# Mutations in a minibinder against an ArnR1-like winged helix-turn-helix domain

The target was an ArnR1-like winged helix-turn-helix domain-containing protein from a Candidatus Bathyarchaeota archaeon.

Target sequence: MNSLRRQVRSRLSIIRDVLKCVKDEGKAPITRIMYGSRIPYDRLEPLLNELISKNILKRIENNGRKYYIITEKGNKLLNEIERFKNVLEKLGLEI

Starting binder, 94 residues: EEEEEDEEEIEEEVFRELKELGLDDPLELFYEFRDSSDEMEKFSFLINLVEALIAARQQAQAAGSSSSAASALSSLIQLAIQLLFAFIERFFSA

Structure prediction before any mutation:
């Protein structure tokens, strides 16, 4: 049970770090997200595409450069992930 | 190597335990989770469910209830967390 929960928690932590990075930057190129999340390009790009497909992030283009911004839905998701993190911390002795 | 449990099976087990324990408020949250068509609402209702179960366990512990009641709630909290993790994996696995 703990190993499976660690795998899912690690995935949530990655998503949280990506969303926090994009939110804090306002708009972020992929290279900024890579450094902020510590995720290499080949793993980060599919995740960003998934988040865009779910309307959690948007990709915009400015002067031929691609940037990512967080959506209203993305902000809600980030808040819910923080809630869940707090719940897990309260249960730390049980998980 | 452990195989991941199916989300639908975990969901059904959570439902059965909620009904068996007669927890009306958490059961309402479970119905809202199950019946919602919006994945973000589903996520919120699952978190609400876990929080309600934690509160119910705290109340049982404070009232000096038997260790059986607190143990049943702890098991149900673990199942609800499993459901929440299965939901998250599905939501982000595309």
């Amino acid at each position: 049970m703990n190993s499976l929960r660690r795998q899912v928690r690690s995935r949530l932590s990655i998503i949280r770090d990506v969303l926090k990075c994009v939110k804090d930057e306002g708009k972020a190129p992929i290279t900024r997200i890579m450094y902020g999340s510590r995720i290499p390009y080949d793993r980060l790009e599919p995740l960003l595409n998934e988040l865009i497909s779910k309307n959690i992030l948007k990709r915009i283009e400015n002067n031929g450069r691609k940037y990512y911004i967080i959506t209203e839905k993305g902000n809600k998701l980030l808040n819910e992930i923080e809630r869940f993190k707090n719940v897990l911390e309260k249960l730390g002795l049980e998980i | 190597e452990e195989e991941e449990e199916d989300e639908e099976e975990i969901e059904e087990e959570v439902f059965r335990e909620l009904k068996e324990l007669g927890l009306d408020d958490p059961l309402e949250l479970f119905y809202e989770f199950r019946d919602s068509s919006d994945e973000m609402e589903k996520f919120s209702f699952l978190i609400n469910l876990v929080e309600a179960l934690i509160a119910a366990r705290q109340q049982a512990q404070a009232a000096g209830s038997s260790s059986s009641a607190a143990s049943a709630l702890s098991s149900l909290i673990q199942l609800a967390i499993q459901l929440l993790f299965a939901f998250i994996e599905r939501f982000f696995s595309a």

The site was a largely helical surface on which the target's V8, L12, L77, F84, V87, L88 and L91 lay among charged residues such as R5, R11, K54, E80 and R83. Binder helix 3 ran along the target from K73 to L91, while binder helix 4 lay across F84 and reached the target's N-terminal helix. All structures and binding outcomes described here were computed rather than measured. Each mutation was made in the binder, on the best design so far.

## Helix 3 and the binder's N terminus

The I47W mutant was predicted to be a far worse binder than the starting design. Binder I47, in helix 3, had rested against the target's E80, R83 and F84. With tryptophan there, the complex could not be modelled reliably, which suggested that the large, rigid ring did not fit the space between the helices.

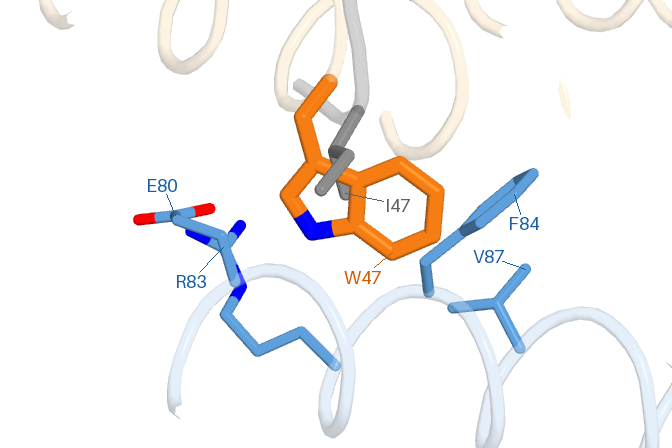
I47W beside target E80, R83, F84 and V87, with the old side chain in gray, the new one in orange and target residues in blue. Here and below, any dashes link polar atoms that lie close in one sampled model; some don't hold up in repeat predictions, and the text doesn't count them.

The computed effect of F43Y was to reduce binding. In helix 3, F43 had touched target L77 and E80, but tyrosine kept only E80. Helix 4 also lost contacts with target L91 and R5. The added hydroxyl may have been poorly accommodated beside the nonpolar L77.

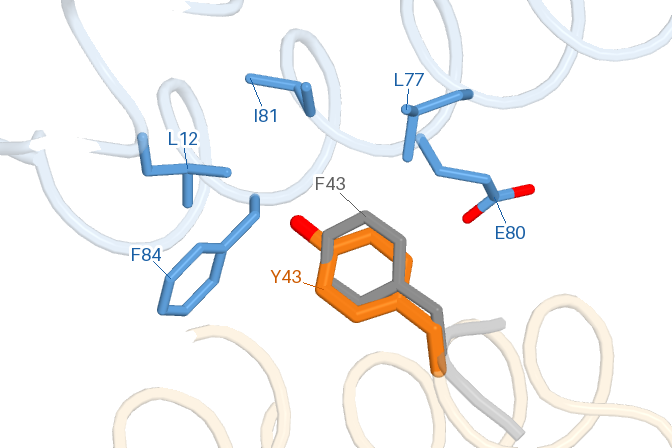
F43Y with target L12, L77, E80, I81 and F84.

The E2D mutant was expected to keep the affinity of the starting design. Neither glutamate nor the shorter aspartate at this helix 1 position made lasting contact with the target, and the mutation was not retained.

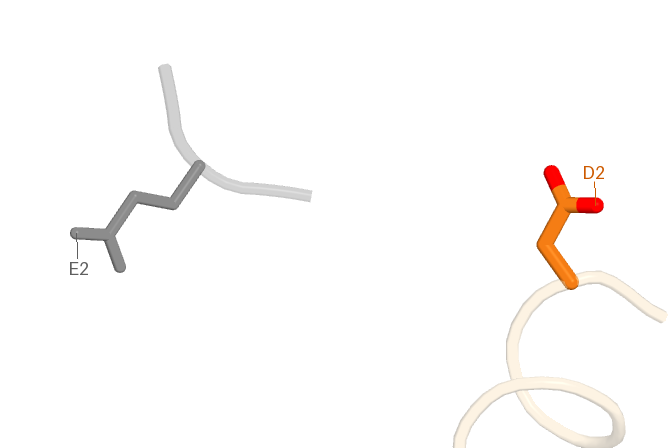
E2D, with the old binder superimposed on the new pose and no target residue near enough to be drawn.

F43N appeared to leave predicted affinity lower. The small, polar asparagine held neither target L77 nor E80, and the backbone hydrogen bond from binder F92 to target R11 disappeared. Together with the tyrosine result, this suggested that position 43 needed a nonpolar side chain able to reach L77.

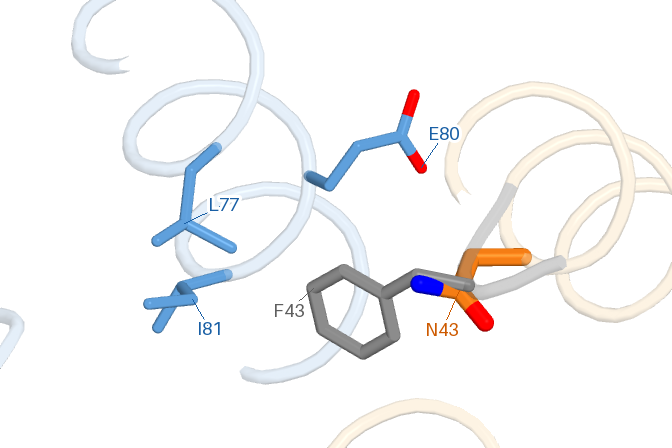
F43N with target L77, E80 and I81.

## The end of helix 4 and the middle of helix 3

E89A rendered the binder more potent in the predictions. The glutamate, in helix 4, had only grazed target V8 and R11, whereas alanine settled against L4. Binder F92 gained contact with target L12, although binder F91 no longer lay against target K54. Replacing a charged group with a small, helix-favoring side chain may have let the helix sit more snugly on this nonpolar patch. This mutant became the best design so far.

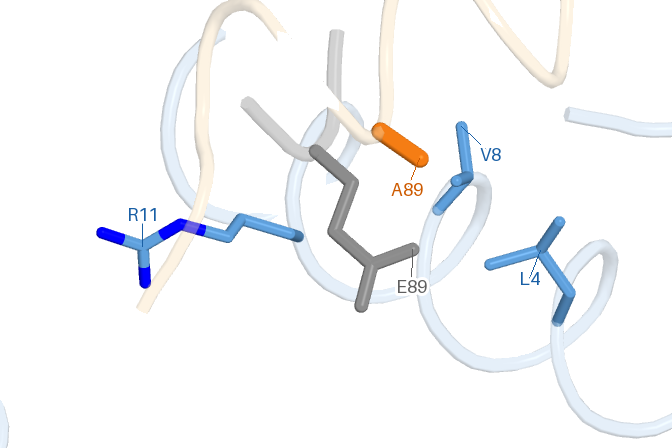
E89A with target L4, V8 and R11.

The I47Y mutant was modelled as a far worse binder than the best design so far. As with tryptophan, no dependable bound arrangement emerged to replace the isoleucine's packing on target E80, R83 and F84. An aromatic ring again seemed too bulky.

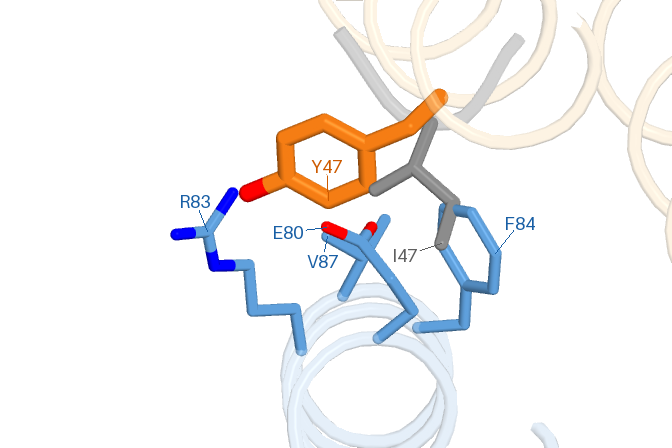
I47Y with target E80, R83, F84 and V87.

The predicted effect of S93L was to improve binding. Serine, at the end of helix 4, had no persistent partner, but leucine reached target Q7, V8 and R11. Farther away, binder R57 formed a salt bridge with target E94, binder Q78 hydrogen-bonded to the E94 backbone, and binder I81 met target I95. Binder F91 lost its backbone hydrogen bond to target K54. Leucine probably helped by covering V8 and the aliphatic parts of its neighbors, though the distant contacts may also have contributed. S93L was carried forward with E89A.

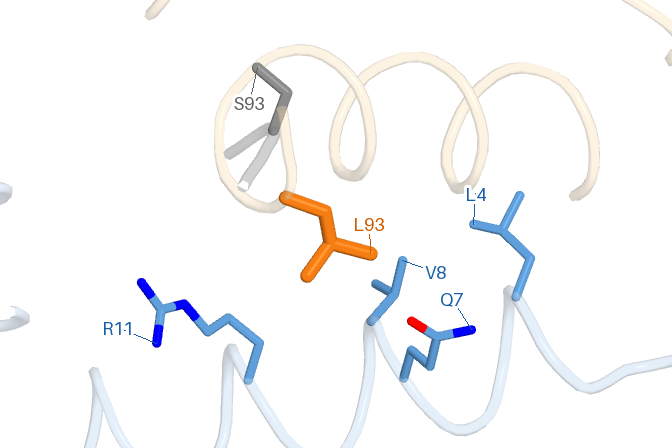
S93L with target L4, Q7, V8 and R11.

The E51M mutant was expected to retain about the same affinity. In helix 3, methionine preserved the glutamate's packing against target V87 but gave up its salt bridge to R83. That charge pair was apparently dispensable, perhaps because solvent weakens such interactions at a protein surface. The design kept E51.

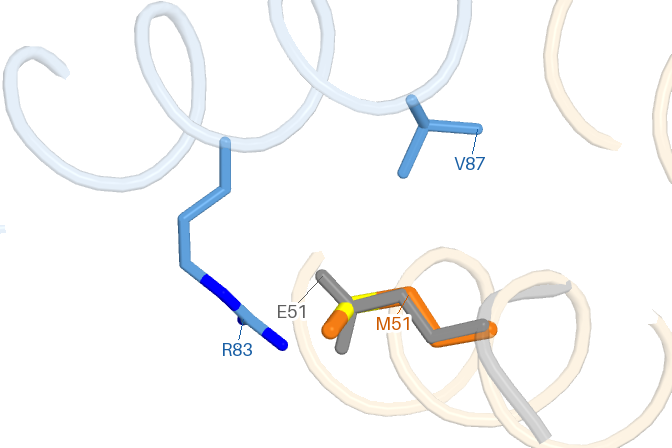
E51M with target R83 and V87.

Q82E seemed to leave computed affinity where it was. Glutamine and glutamate at this helix 4 position both merely brushed target R5, so the new negative charge found no steady salt bridge. Binder F91 regained its backbone hydrogen bond to target K54 without evident benefit, and the mutation was set aside.

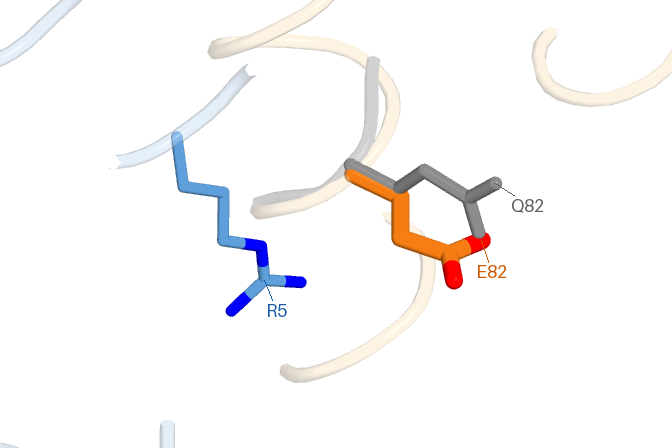
Q82E with target R5.

## Around target F84 and L77

L84T made the binder much less potent by prediction. Both residues, in helix 4, touched target F84, but the mutant lost the links from binder R57 and Q78 to target E94 and from binder I77 to target L91. New contacts with target L88 and K54 did not compensate. Threonine is shorter, more polar and less favorable in a helix than leucine, so it may have supported this part of the interface poorly.

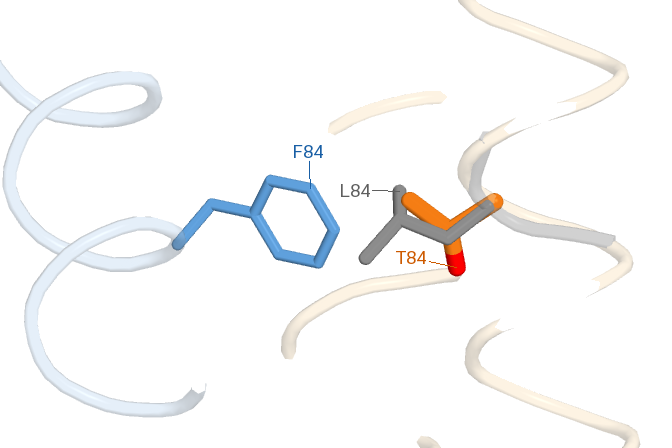
L84T with target F84.

The M40Y mutant was a far worse predicted binder than the best design so far. In helix 3, methionine had lain against target K73, K76 and L77, and tyrosine lost K76. The hydrogen bond from binder S44 to target E80 also went, as did helix 4 packing on target I95 and K54. The stiff ring probably could not follow this surface as an aliphatic chain could.

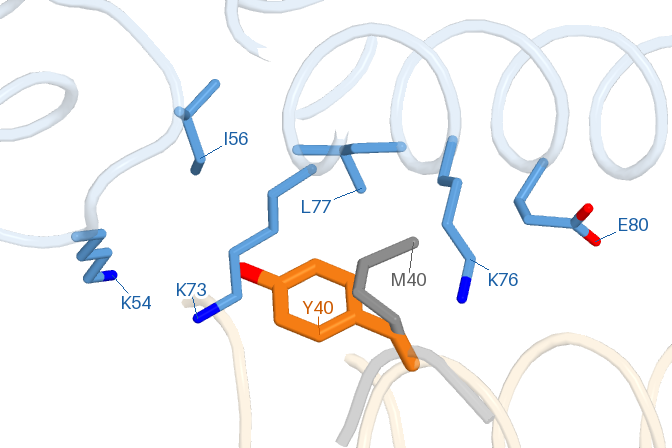
M40Y with target K54, I56, K73, K76, L77 and E80.

The modelled effect of I47Y, now made in the design carrying E89A and S93L, was to reduce binding. This time a complex was obtained, with the binder displaced. Tyrosine hydrogen-bonded to target E80 and to the backbones of E80 and F84, and touched R83, F84 and V87. Binder E51 gained a salt bridge to target K90, but binder M40 came away from target K73, K76 and L77. Making room for the ring seemed to cost more than the new bonds returned.

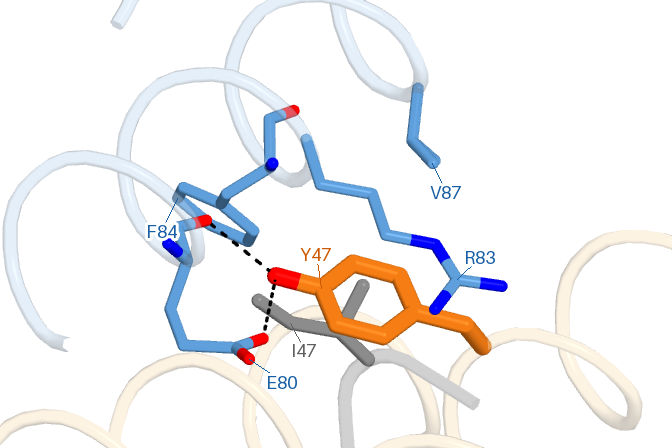
I47Y with target E80, R83, F84 and V87.

The M40I mutant was predicted to keep the affinity of the best design so far. Unlike tyrosine, isoleucine preserved the contacts with target K73, K76 and L77, consistent with a preference for an aliphatic side chain. Binder D38 gained a salt bridge to target K73 and binder F43 reached target I81 and F84, while binder I81 lost target I95. With no net advantage, M40 stayed.

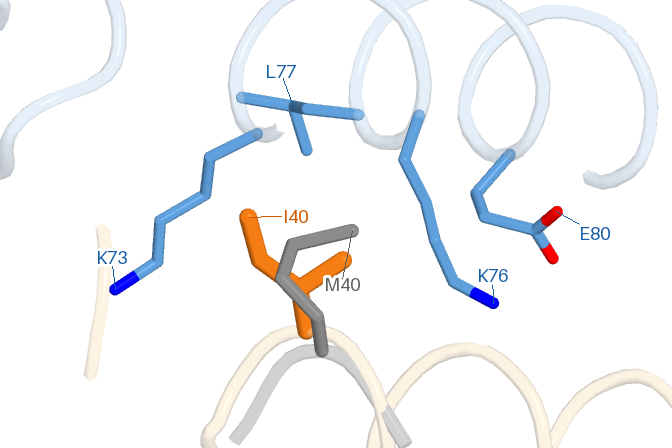
M40I with target K73, K76, L77 and E80.

## Along helix 4

Q78K appeared to leave predicted affinity unchanged. The glutamine's hydrogen bond to the backbone of target E94 gave way to simple packing of lysine against that residue. Despite the opposite charges, no salt bridge formed, and the mutation was not kept.

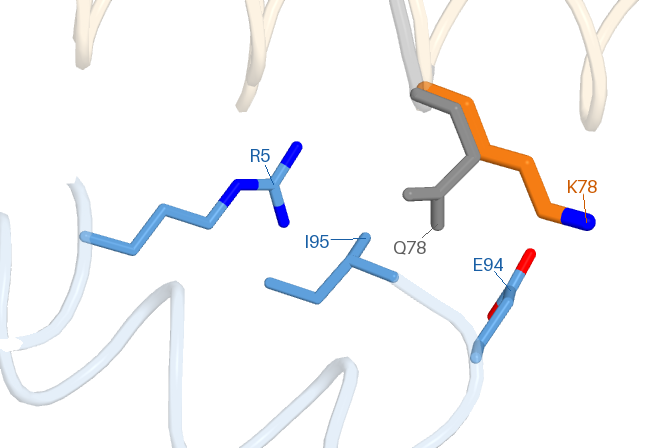
Q78K with target R5, E94 and I95.

F91L rendered the binder more potent in the calculations. Phenylalanine had leaned on target K54, whereas the leucine residue made a backbone hydrogen bond to it. The smaller side chain may have allowed a better approach of the main chain. However, the same bond had returned in Q82E without benefit, so the contacts did not fully explain the gain. F91L joined E89A and S93L in the best design so far.

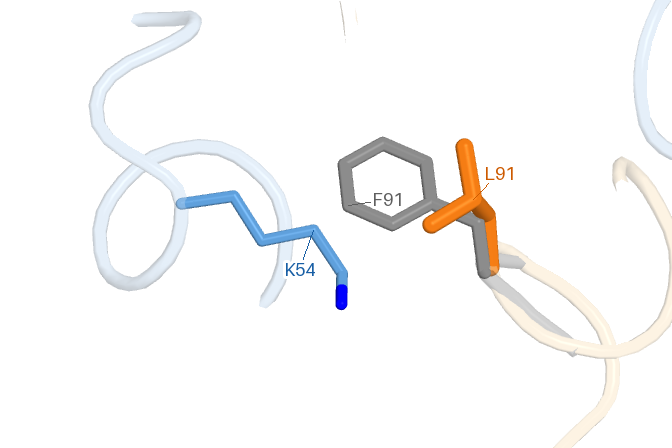
F91L with target K54.

The I88R mutant was computed to be a far worse binder than the best design so far. Isoleucine had nestled among target V8, L12 and F84, of which arginine kept only L12. Binder F85 lost target R5 and V8, and binder F43 lost target L77, despite new contacts elsewhere with target F84 and L88. A long, charged side chain was probably ill suited to this hydrophobic cluster, especially with target arginines nearby.

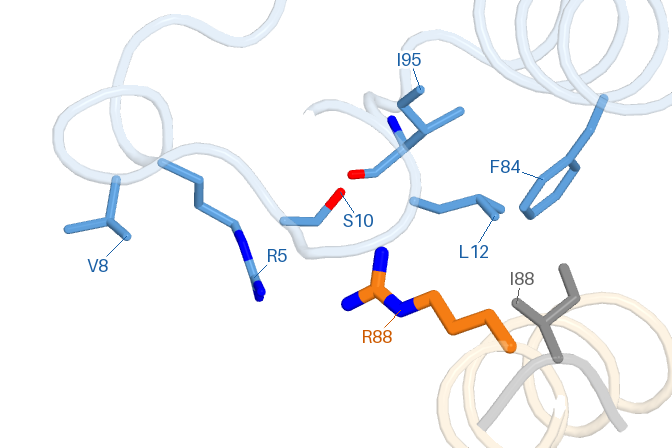
I88R with target R5, V8, S10, L12, F84 and I95.

I81V did essentially nothing to predicted binding. The shorter valine kept the isoleucine's contact with target I95 but no longer reached target L91. That leucine was also contacted by binder I54 and I77, which may explain the tolerance. The design retained I81.

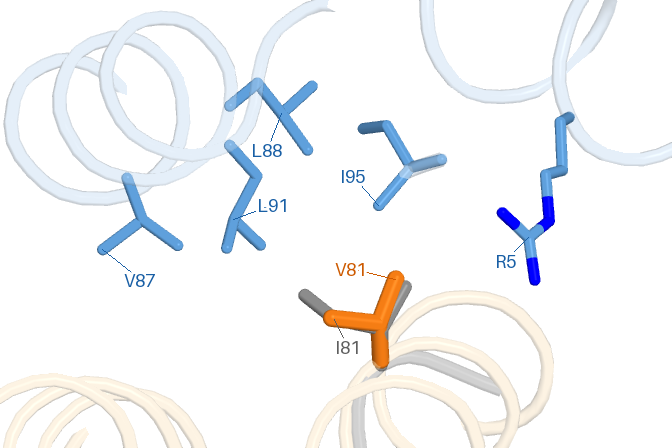
I81V with target R5, V87, L88, L91 and I95.

The F85W mutant was expected to lose affinity for the target. Tryptophan kept the phenylalanine's contacts with target R5, V8, R9, F84 and L88, and added L12 and I95. However, binder A89 moved from target L4 to V8, and binder F92 lost target K54 and I56. The larger ring may have gained its own contacts at the expense of the fit farther along the helix.

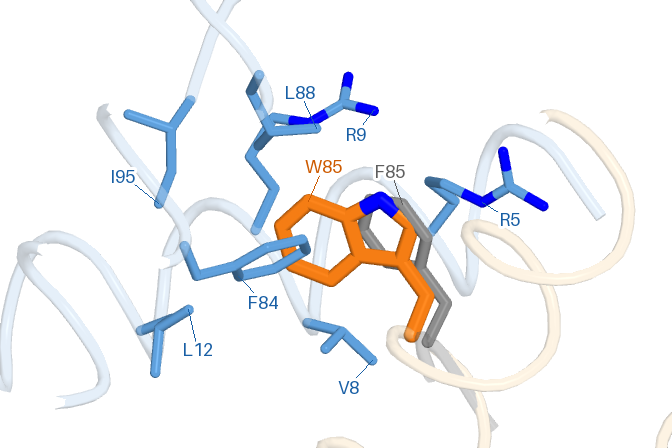
F85W with target R5, V8, R9, L12, F84, L88 and I95.

F92E left modelled affinity much lower. Phenylalanine had been surrounded by target L12, I15, K54, I56 and L77, with its backbone hydrogen-bonded to R11. Glutamate made no stable contact, and the adjacent binder L93 lost target Q7, V8 and R11. A new backbone hydrogen bond from binder I88 to target R11 did not make up for this. The mostly nonpolar pocket probably disfavored a carboxylate, even with basic residues at its rim.

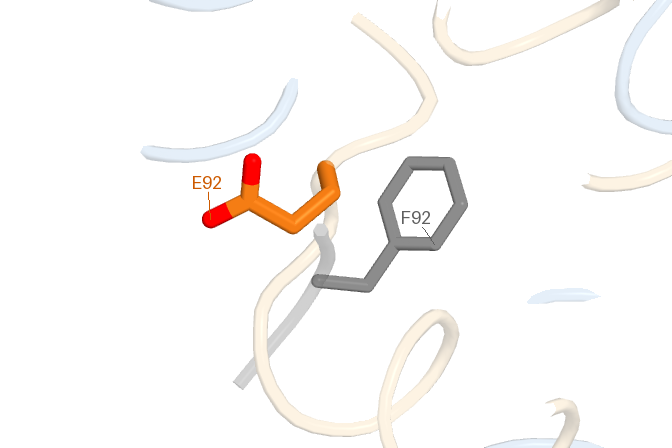
F92E, with the old binder superimposed on the new pose and no target residue near enough to be drawn.

## The resulting design and the target's preferences

The best design overall carried E89A, F91L and S93L, all near the end of helix 4. It was predicted to bind far better than the starting design, and its interface was modelled with confidence.

Final sequence: EEEEEDEEEIEEEVFRELKELGLDDPLELFYEFRDSSDEMEKFSFLINLVEALIAARQQAQAAGSSSSAASALSSLIQLAIQLLFAFIARLFLA

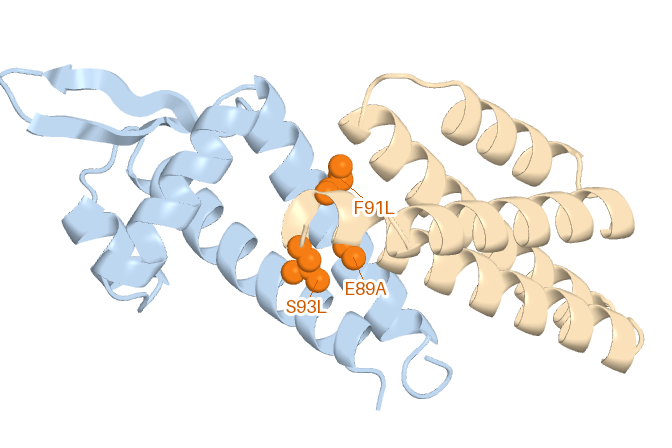
The whole final complex, with the target in pale blue, the binder in pale orange and the side chains that differ from the start as orange spheres.

The predictions favored a closely fitted hydrophobic face. On binder helix 4, this meant leucine at 84 against target F84, phenylalanine at 85, isoleucine at 88 among target V8, L12 and F84, and phenylalanine at 92 in the pocket lined by target L12, I15, I56 and L77. Around these, they favored alanine at 89 near target L4, leucine at 91 beside target K54, and leucine at 93 over target Q7, V8 and R11. On binder helix 3, they favored methionine or isoleucine at 40 and phenylalanine at 43, both reaching target L77, and a compact isoleucine at 47.

Binder positions 2, 51, 78, 81 and 82 tolerated the substitutions tested, and extra hydrogen bonds or salt bridges did not reliably improve predicted binding. The changes to avoid, according to the predictions, were aromatic rings at binder positions 40 and 47, a larger ring at 85, and polar or charged side chains at 43, 84, 88 and 92.